Scientist: The target is a YbaB/EbfC family nucleoid-associated protein from Flavicella: MEKNAKEILSELEKTQAKIVSKKEHLRTVFIDGESGNGLVVATITGNKKVVNIAIDDSVLNNRSVLEEHLITALNDALDKASDIREKEISNIKKEEFPYVLNF

The starting binder is a nanobody, numbered sequentially along its chain: DVQLVESGGGLVQAGGSLGLSCAASGTKSENYDIGWYRQAPGKQREMVATSDNKGNTDYADSAKGRFTISRDNAKNTVYLQMNSLKPEDTAVYYCNYNDMLSEKSGKFYWGQGTQVTVSS

The two are predicted to dock like this:
Amino acid sequence: MEKNAKEILSELEKTQAKIVSKKEHLRTVFIDGESGNGLVVATITGNKKVVNIAIDDSVLNNRSVLEEHLITALNDALDKASDIREKEISNIKKEEFPYVLNF
Amino acid sequence: DVQLVESGGGLVQAGGSLGLSCAASGTKSENYDIGWYRQAPGKQREMVATSDNKGNTDYADSAKGRFTISRDNAKNTVYLQMNSLKPEDTAVYYCNYNDMLSEKSGKFYWGQGTQVTVSS
Repeated sequence: MEKNAKEILSELEKTQAKIVSKKEHLRTVFIDGESGNGLVVATITGNKKVVNIAIDDSVLNNRSVLEEHLITALNDALDKASDIREKEISNIKKEEFPYVLNF
Repeated sequence: DVQLVESGGGLVQAGGSLGLSCAASGTKSENYDIGWYRQAPGKQREMVATSDNKGNTDYADSAKGRFTISRDNAKNTVYLQMNSLKPEDTAVYYCNYNDMLSEKSGKFYWGQGTQVTVSS
């Protein structure tokens, strides 16, 4: 009984360490979001740091159109980053601690 | 000047294999985390495979089991081995070096791309 509890704690600690490592790895992964079929492209990392915005000249002359495209492109990138992050963490939990996922 | 040059692209039939290379100059590949990305016509650029300098790797679902990222720091070169190729793998492939884990402002570099075309 104590062996099982100590064994479970050790597995949880390993799982947490792998999650931390995966979160750090995602800082090196680049994710694009776009609006208007590429008129505005936002590039972020997997930990949601913005690293680039590319804007087609055709949208520079209308402030409200530009703002709308920026919001759309950034949110597209942010949504993708959230999906990748959630998926990778879920995969680690399934691999390292499958019998706990049902609790 | 840091330059990344991809090579190894070309035309291949479905089911075939290609090995891509990305040679770096002006820097050492061992100092960077690496990745391969692709962009098909009319599509957004997407991650295919990444490897950090701590040995962690990651693959897009579409690439798992078929593609392998690797590096040879002695040759200052990064590789993507692509097996069991499908027409939907047709794209321009770009390599990426970055040090976004650095405590300083992170740097990143892209290559010019190499075309991969998979015929059915």

How does it sit?

Colleague: Its CDR2 meets a target helix at Ser21, Lys22 and His25. CDR3 covers the target's Arg27, Thr28 and strand residue Phe30, which framework residues Tyr37 and Trp110 also touch. All structures and outcomes here are computed, not measured.

Scientist: In the first round, do T50Y and S51F in CDR2, with N96V in CDR3, make it stick better?

Colleague: No, predicted binding is far worse, with no reliable pose. The binder's Thr50 originally hydrogen-bonds to the target's His25 and touches Val29, while the other two hardly reach the target. The rings may crowd this spot, but no edit is isolated.

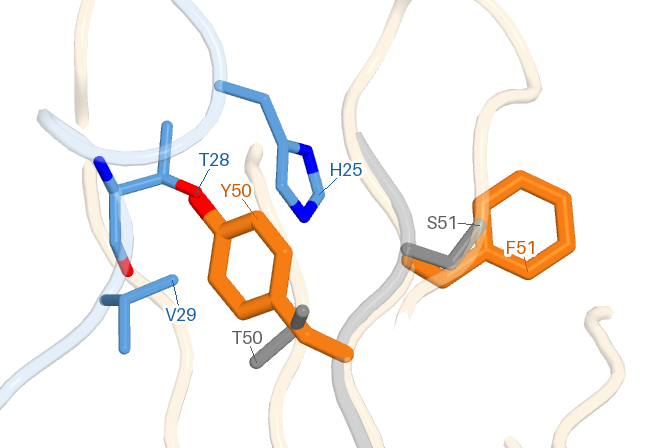
T50Y and S51F overlaid on the earlier pose near His25 and Val29, with old side chains gray, new ones orange and target residues blue. Only one of the repeated predictions is pictured each time, with dashes for its possible hydrogen bonds; some don't hold up in repeat predictions, and the text doesn't count them.

Scientist: Do D33R in CDR1, with L101G and F108Y in CDR3, give a better or worse binder?

Colleague: A far worse one, in the model, which cannot place it. Glycine removes the leucine resting on the target's Glu24, Arg27 and Thr28. Arginine reverses a charge beside Thr28, and tyrosine adds a hydroxyl near Phe30 and Val51. Any could matter.

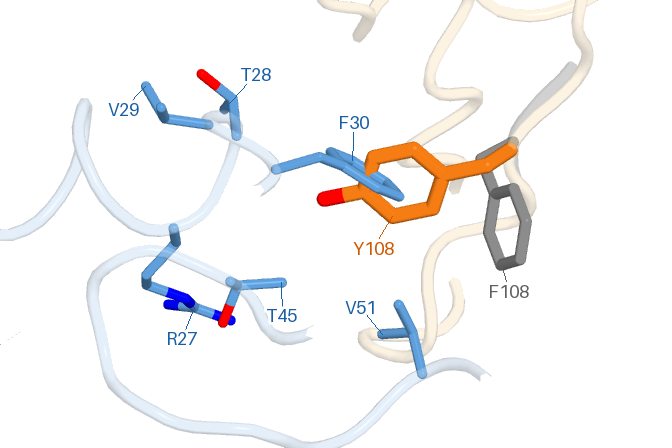
F108Y overlaid on the earlier pose near the target's Phe30 and Val51.

Scientist: What follows from M100K, L101E and F108P in CDR3?

Colleague: Decline, predicted to be steep, with no settled pose. Charges replace greasy side chains against the target's Phe30 and helix, and proline removes an aromatic partner of Phe30, plausibly dismantling the hydrophobic contact.

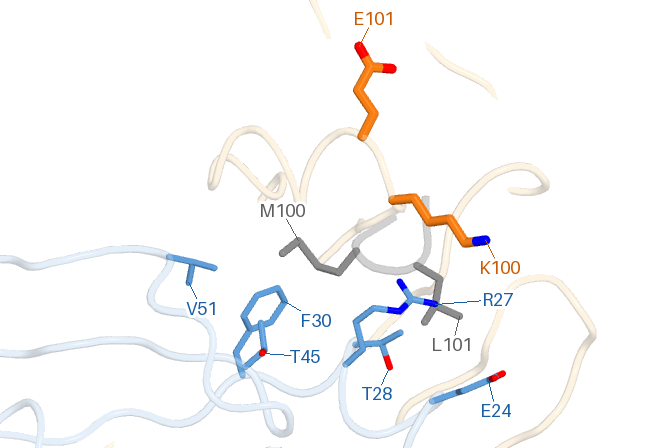
M100K and L101E near the target's Arg27, Thr28 and Phe30.

Scientist: Is it worse than the working design after D33Q, D52T and N98F, one in each CDR?

Colleague: Yes, far worse by prediction, and its placement is uncertain. The binder's Asp52 and Asn98 normally hydrogen-bond to the target's His25 and Thr28 backbone, respectively, with Asp33 against Thr28. Phenylalanine cannot offer that side-chain bond, though the blame may be shared.

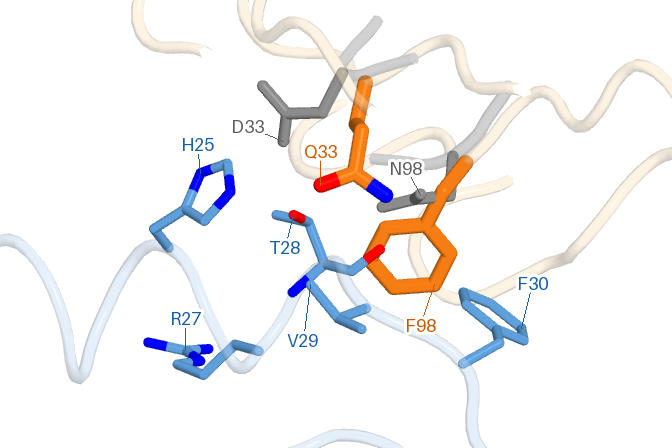
N98F and D33Q overlaid on the earlier pose near the target's Thr28 and Phe30.

Scientist: Is D58S in CDR2 bad news?

Colleague: No, it's good news for predicted binding, and joins the working design. Aspartate forms a salt bridge with the target's Lys22 but sits near the like-charged Glu88. Serine hydrogen-bonds to Lys22, presumably without that repulsion, and the binder's Thr57 backbone now bonds to Lys22 too.

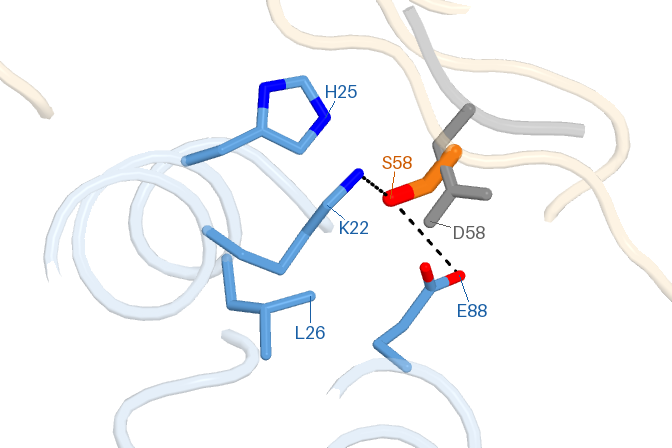
D58S near the target's Lys22 and Glu88.

Scientist: Does L101I make it stick better?

Colleague: No, modelled binding is worse. Leucine lies against the target's Glu24, Arg27 and Thr28, whereas isoleucine only grazes Arg27, and the binder's Asn98 loses its packing on Thr28. Branching nearer the backbone seems a poorer fit.

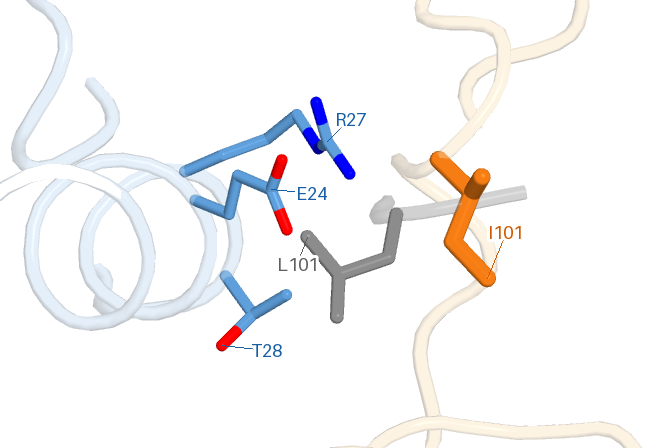
L101I near the target's Glu24, Arg27 and Thr28.

Scientist: Better or worse with D52K?

Colleague: Far worse, the model says, with no dependable pose. Aspartate nestles against the target's His25 and hydrogen-bonds to it. A long, positive lysine probably suits neither that space nor the nearby target Lys22.

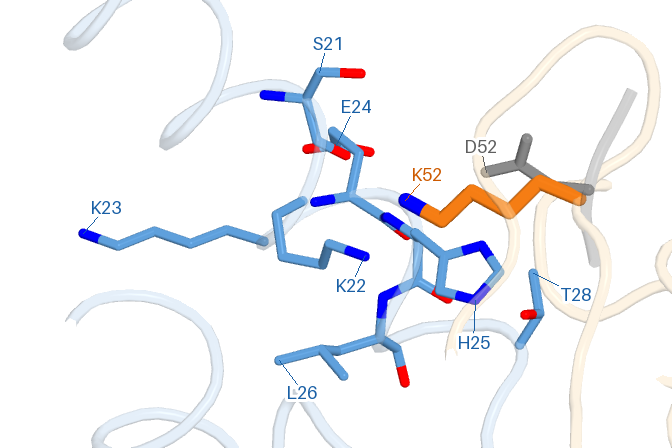
D52K overlaid on the earlier pose near the target's Lys22 and His25.

Scientist: A verdict on D33N, N56D and M100L, spanning the CDRs?

Colleague: Improvement, as predicted, so all three carry forward. In CDR2, Asp56 keeps the hydrogen bond to the target's Ser21, adding a salt bridge to Lys22 and a backbone bond to His25. Asn33 still touches Thr28. Leu100 retains methionine's Phe30 contact and backbone bond to Arg27, but not its Lys49 contact. The salt bridge is a plausible cause, though untested alone.

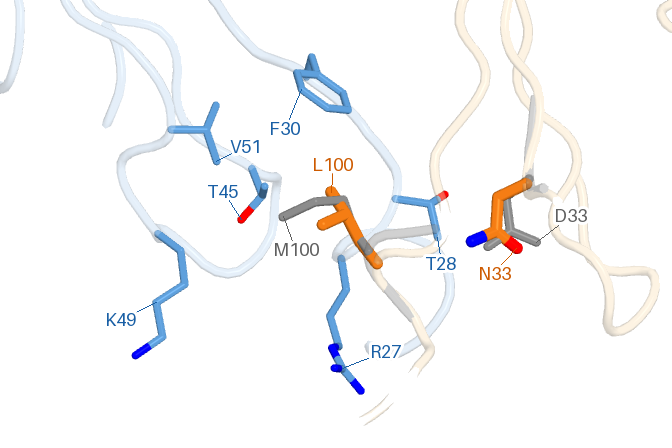
M100L and D33N near the target's Arg27, Thr28 and Phe30.

Scientist: Is it worse after N33T, N98K and L101K?

Colleague: Yes, it is expected to bind far worse, and no clear pose emerges. All three original residues touch the target's Thr28, and the lysines would bring positive charge near Arg27, perhaps unfavorably.

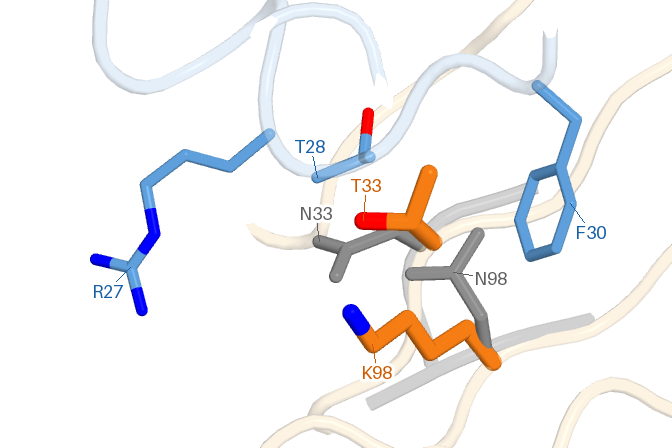
N98K and N33T overlaid on the earlier pose near the target's Arg27 and Thr28.

Scientist: Are D56Y, N98S and F108W bad news?

Colleague: Yes, very bad news in the prediction. Tyr56 lies on the target helix but lacks aspartate's salt bridge and hydrogen bonds. Ser98 keeps the target's Phe30 but loses Thr28, while Trp108 retains Phe30 and Val51. Packing apparently cannot replace the polar links.

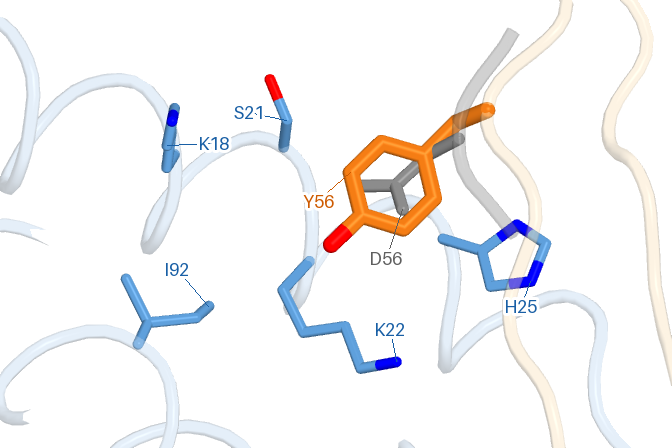
D56Y near the target's Ser21, Lys22 and His25.

Scientist: Does S102Q in CDR3 improve binding?

Colleague: No, predicted binding stays roughly level, and the edit is not kept. Serine only brushes the target's Arg27 and glutamine makes no lasting contact, so little seems at stake.

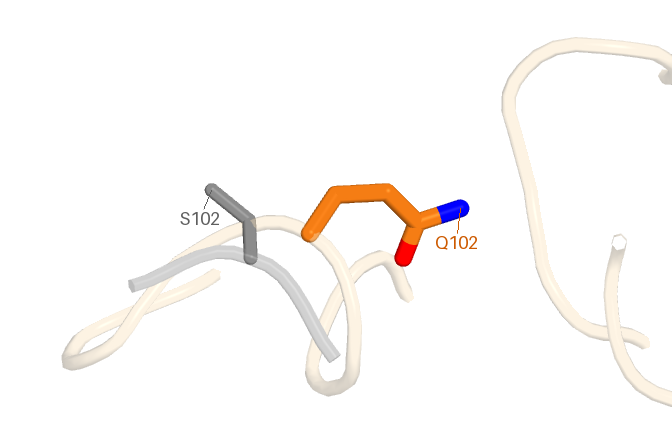
S102Q, with no target residue close enough to draw.

Scientist: Does L100G give a better or worse binder?

Colleague: A far worse one, as modelled. Glycine loses the Phe30 contact and the backbone bond to the target's Arg27, and the binder's Leu101 comes off the helix. Leu100 probably steadies the loop.

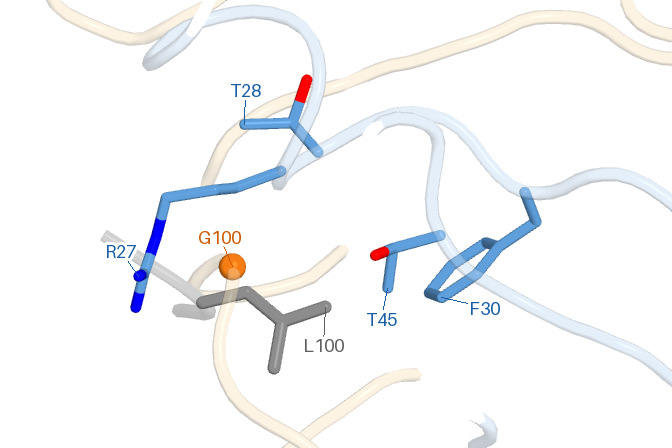
L100G near the target's Arg27 and Phe30.

Scientist: And S58H?

Colleague: Decline, a large predicted one. In the working design, serine hydrogen-bonds to both the target's Lys22 and Glu88. Histidine instead leans on His25, while the binder's Asp52 loses His25 and Thr50 loses Val29. The ring seems to displace its neighbors.

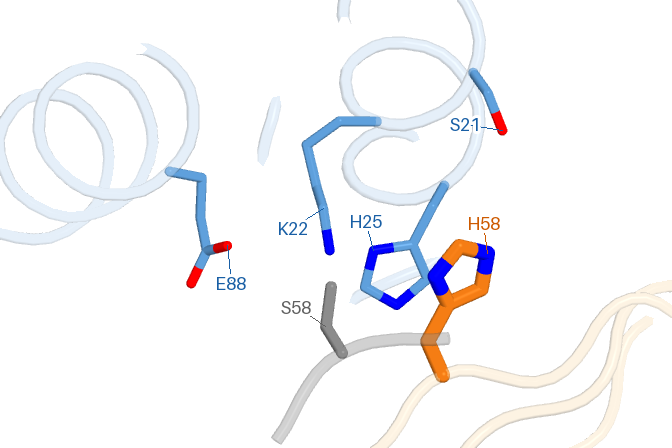
S58H near the target's Lys22, His25 and Glu88.

Scientist: Is it worse after S51P, S58L and L100W?

Colleague: Yes, far worse by prediction, without a trustworthy pose. Leucine cannot make serine's bonds to the target's Lys22 and Glu88, tryptophan may crowd Phe30, and proline could distort CDR2. Their effects can't be separated.

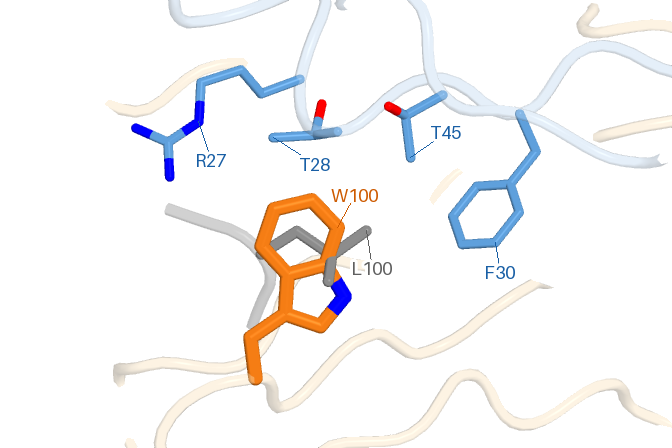
L100W overlaid on the earlier pose near the target's Arg27 and Phe30.

Scientist: Are D56E, T57V and S58N in CDR2 bad news?

Colleague: Yes, computed binding is worse. Glu56 preserves aspartate's contacts, but Val57 loses the backbone bond to the target's Lys22, and Asn58 holds Lys22 without Glu88. Those losses may explain it.

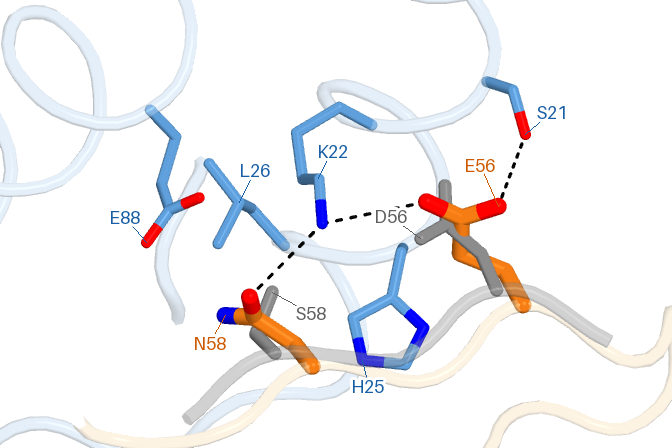
D56E and S58N near the target's Lys22, His25 and Glu88.

Scientist: Does N98K alone make it stick better?

Colleague: No, predicted binding is far worse, with no secure pose. Asparagine bonds to the target's Thr28 backbone while touching Phe30, a fit lysine probably cannot copy. This edit alone could account for the earlier round that includes it.

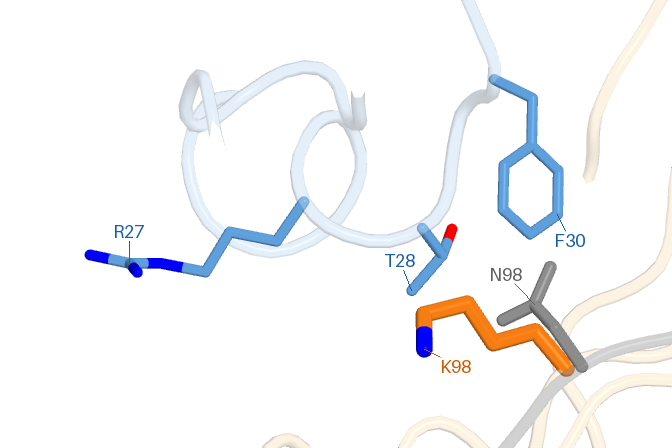
N98K near the target's Arg27, Thr28 and Phe30.

Scientist: Better or worse with N33I?

Colleague: Far worse in the model, which finds no convincing placement. Asparagine simply rests against the target's Thr28, so the contacts don't explain a drop this large.

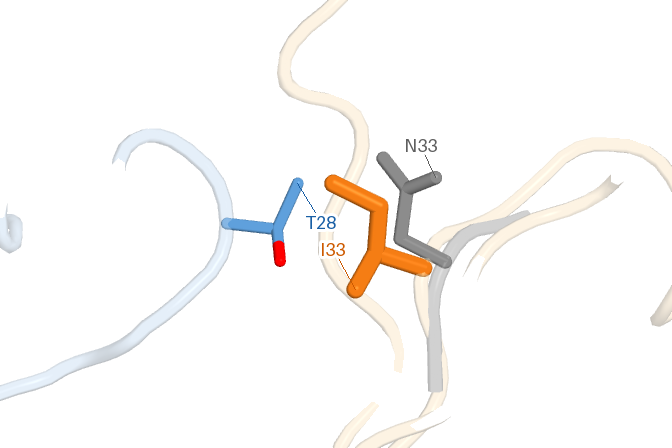
N33I overlaid on the earlier pose near the target's Thr28.

Scientist: Which design comes out best overall?

Colleague: The one carrying D33N, N56D, D58S and M100L, predicted to bind better than the start, with moderate confidence in its interface: DVQLVESGGGLVQAGGSLGLSCAASGTKSENYNIGWYRQAPGKQREMVATSDNKGDTSYADSAKGRFTISRDNAKNTVYLQMNSLKPEDTAVYYCNYNDLLSEKSGKFYWGQGTQVTVSS

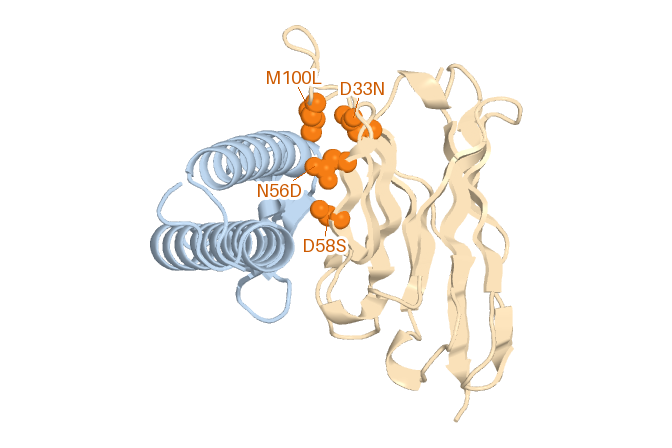
The final complex, with the target pale blue, the binder pale orange and changed side chains as orange spheres.

Scientist: What does this target want from a binder?

Colleague: The predictions favor short polar side chains in CDR2: Asp52 at the target's His25, Asp56 at Lys22, and a small, neutral Ser58 between Lys22 and Glu88. In CDR3 they favor Asn98 bonding to the Thr28 backbone, Leu101 on the helix, and a hydrophobic residue such as Leu100 against Phe30. The binder's Phe108, Tyr37 and Trp110 also surround Phe30, though none is tested alone. Position 33 tolerates aspartate or asparagine, and 102 seems to matter little. The predictions argue against lysine at 52 or 98, bulk at 58, glycine at 100, and isoleucine at 33 or 101.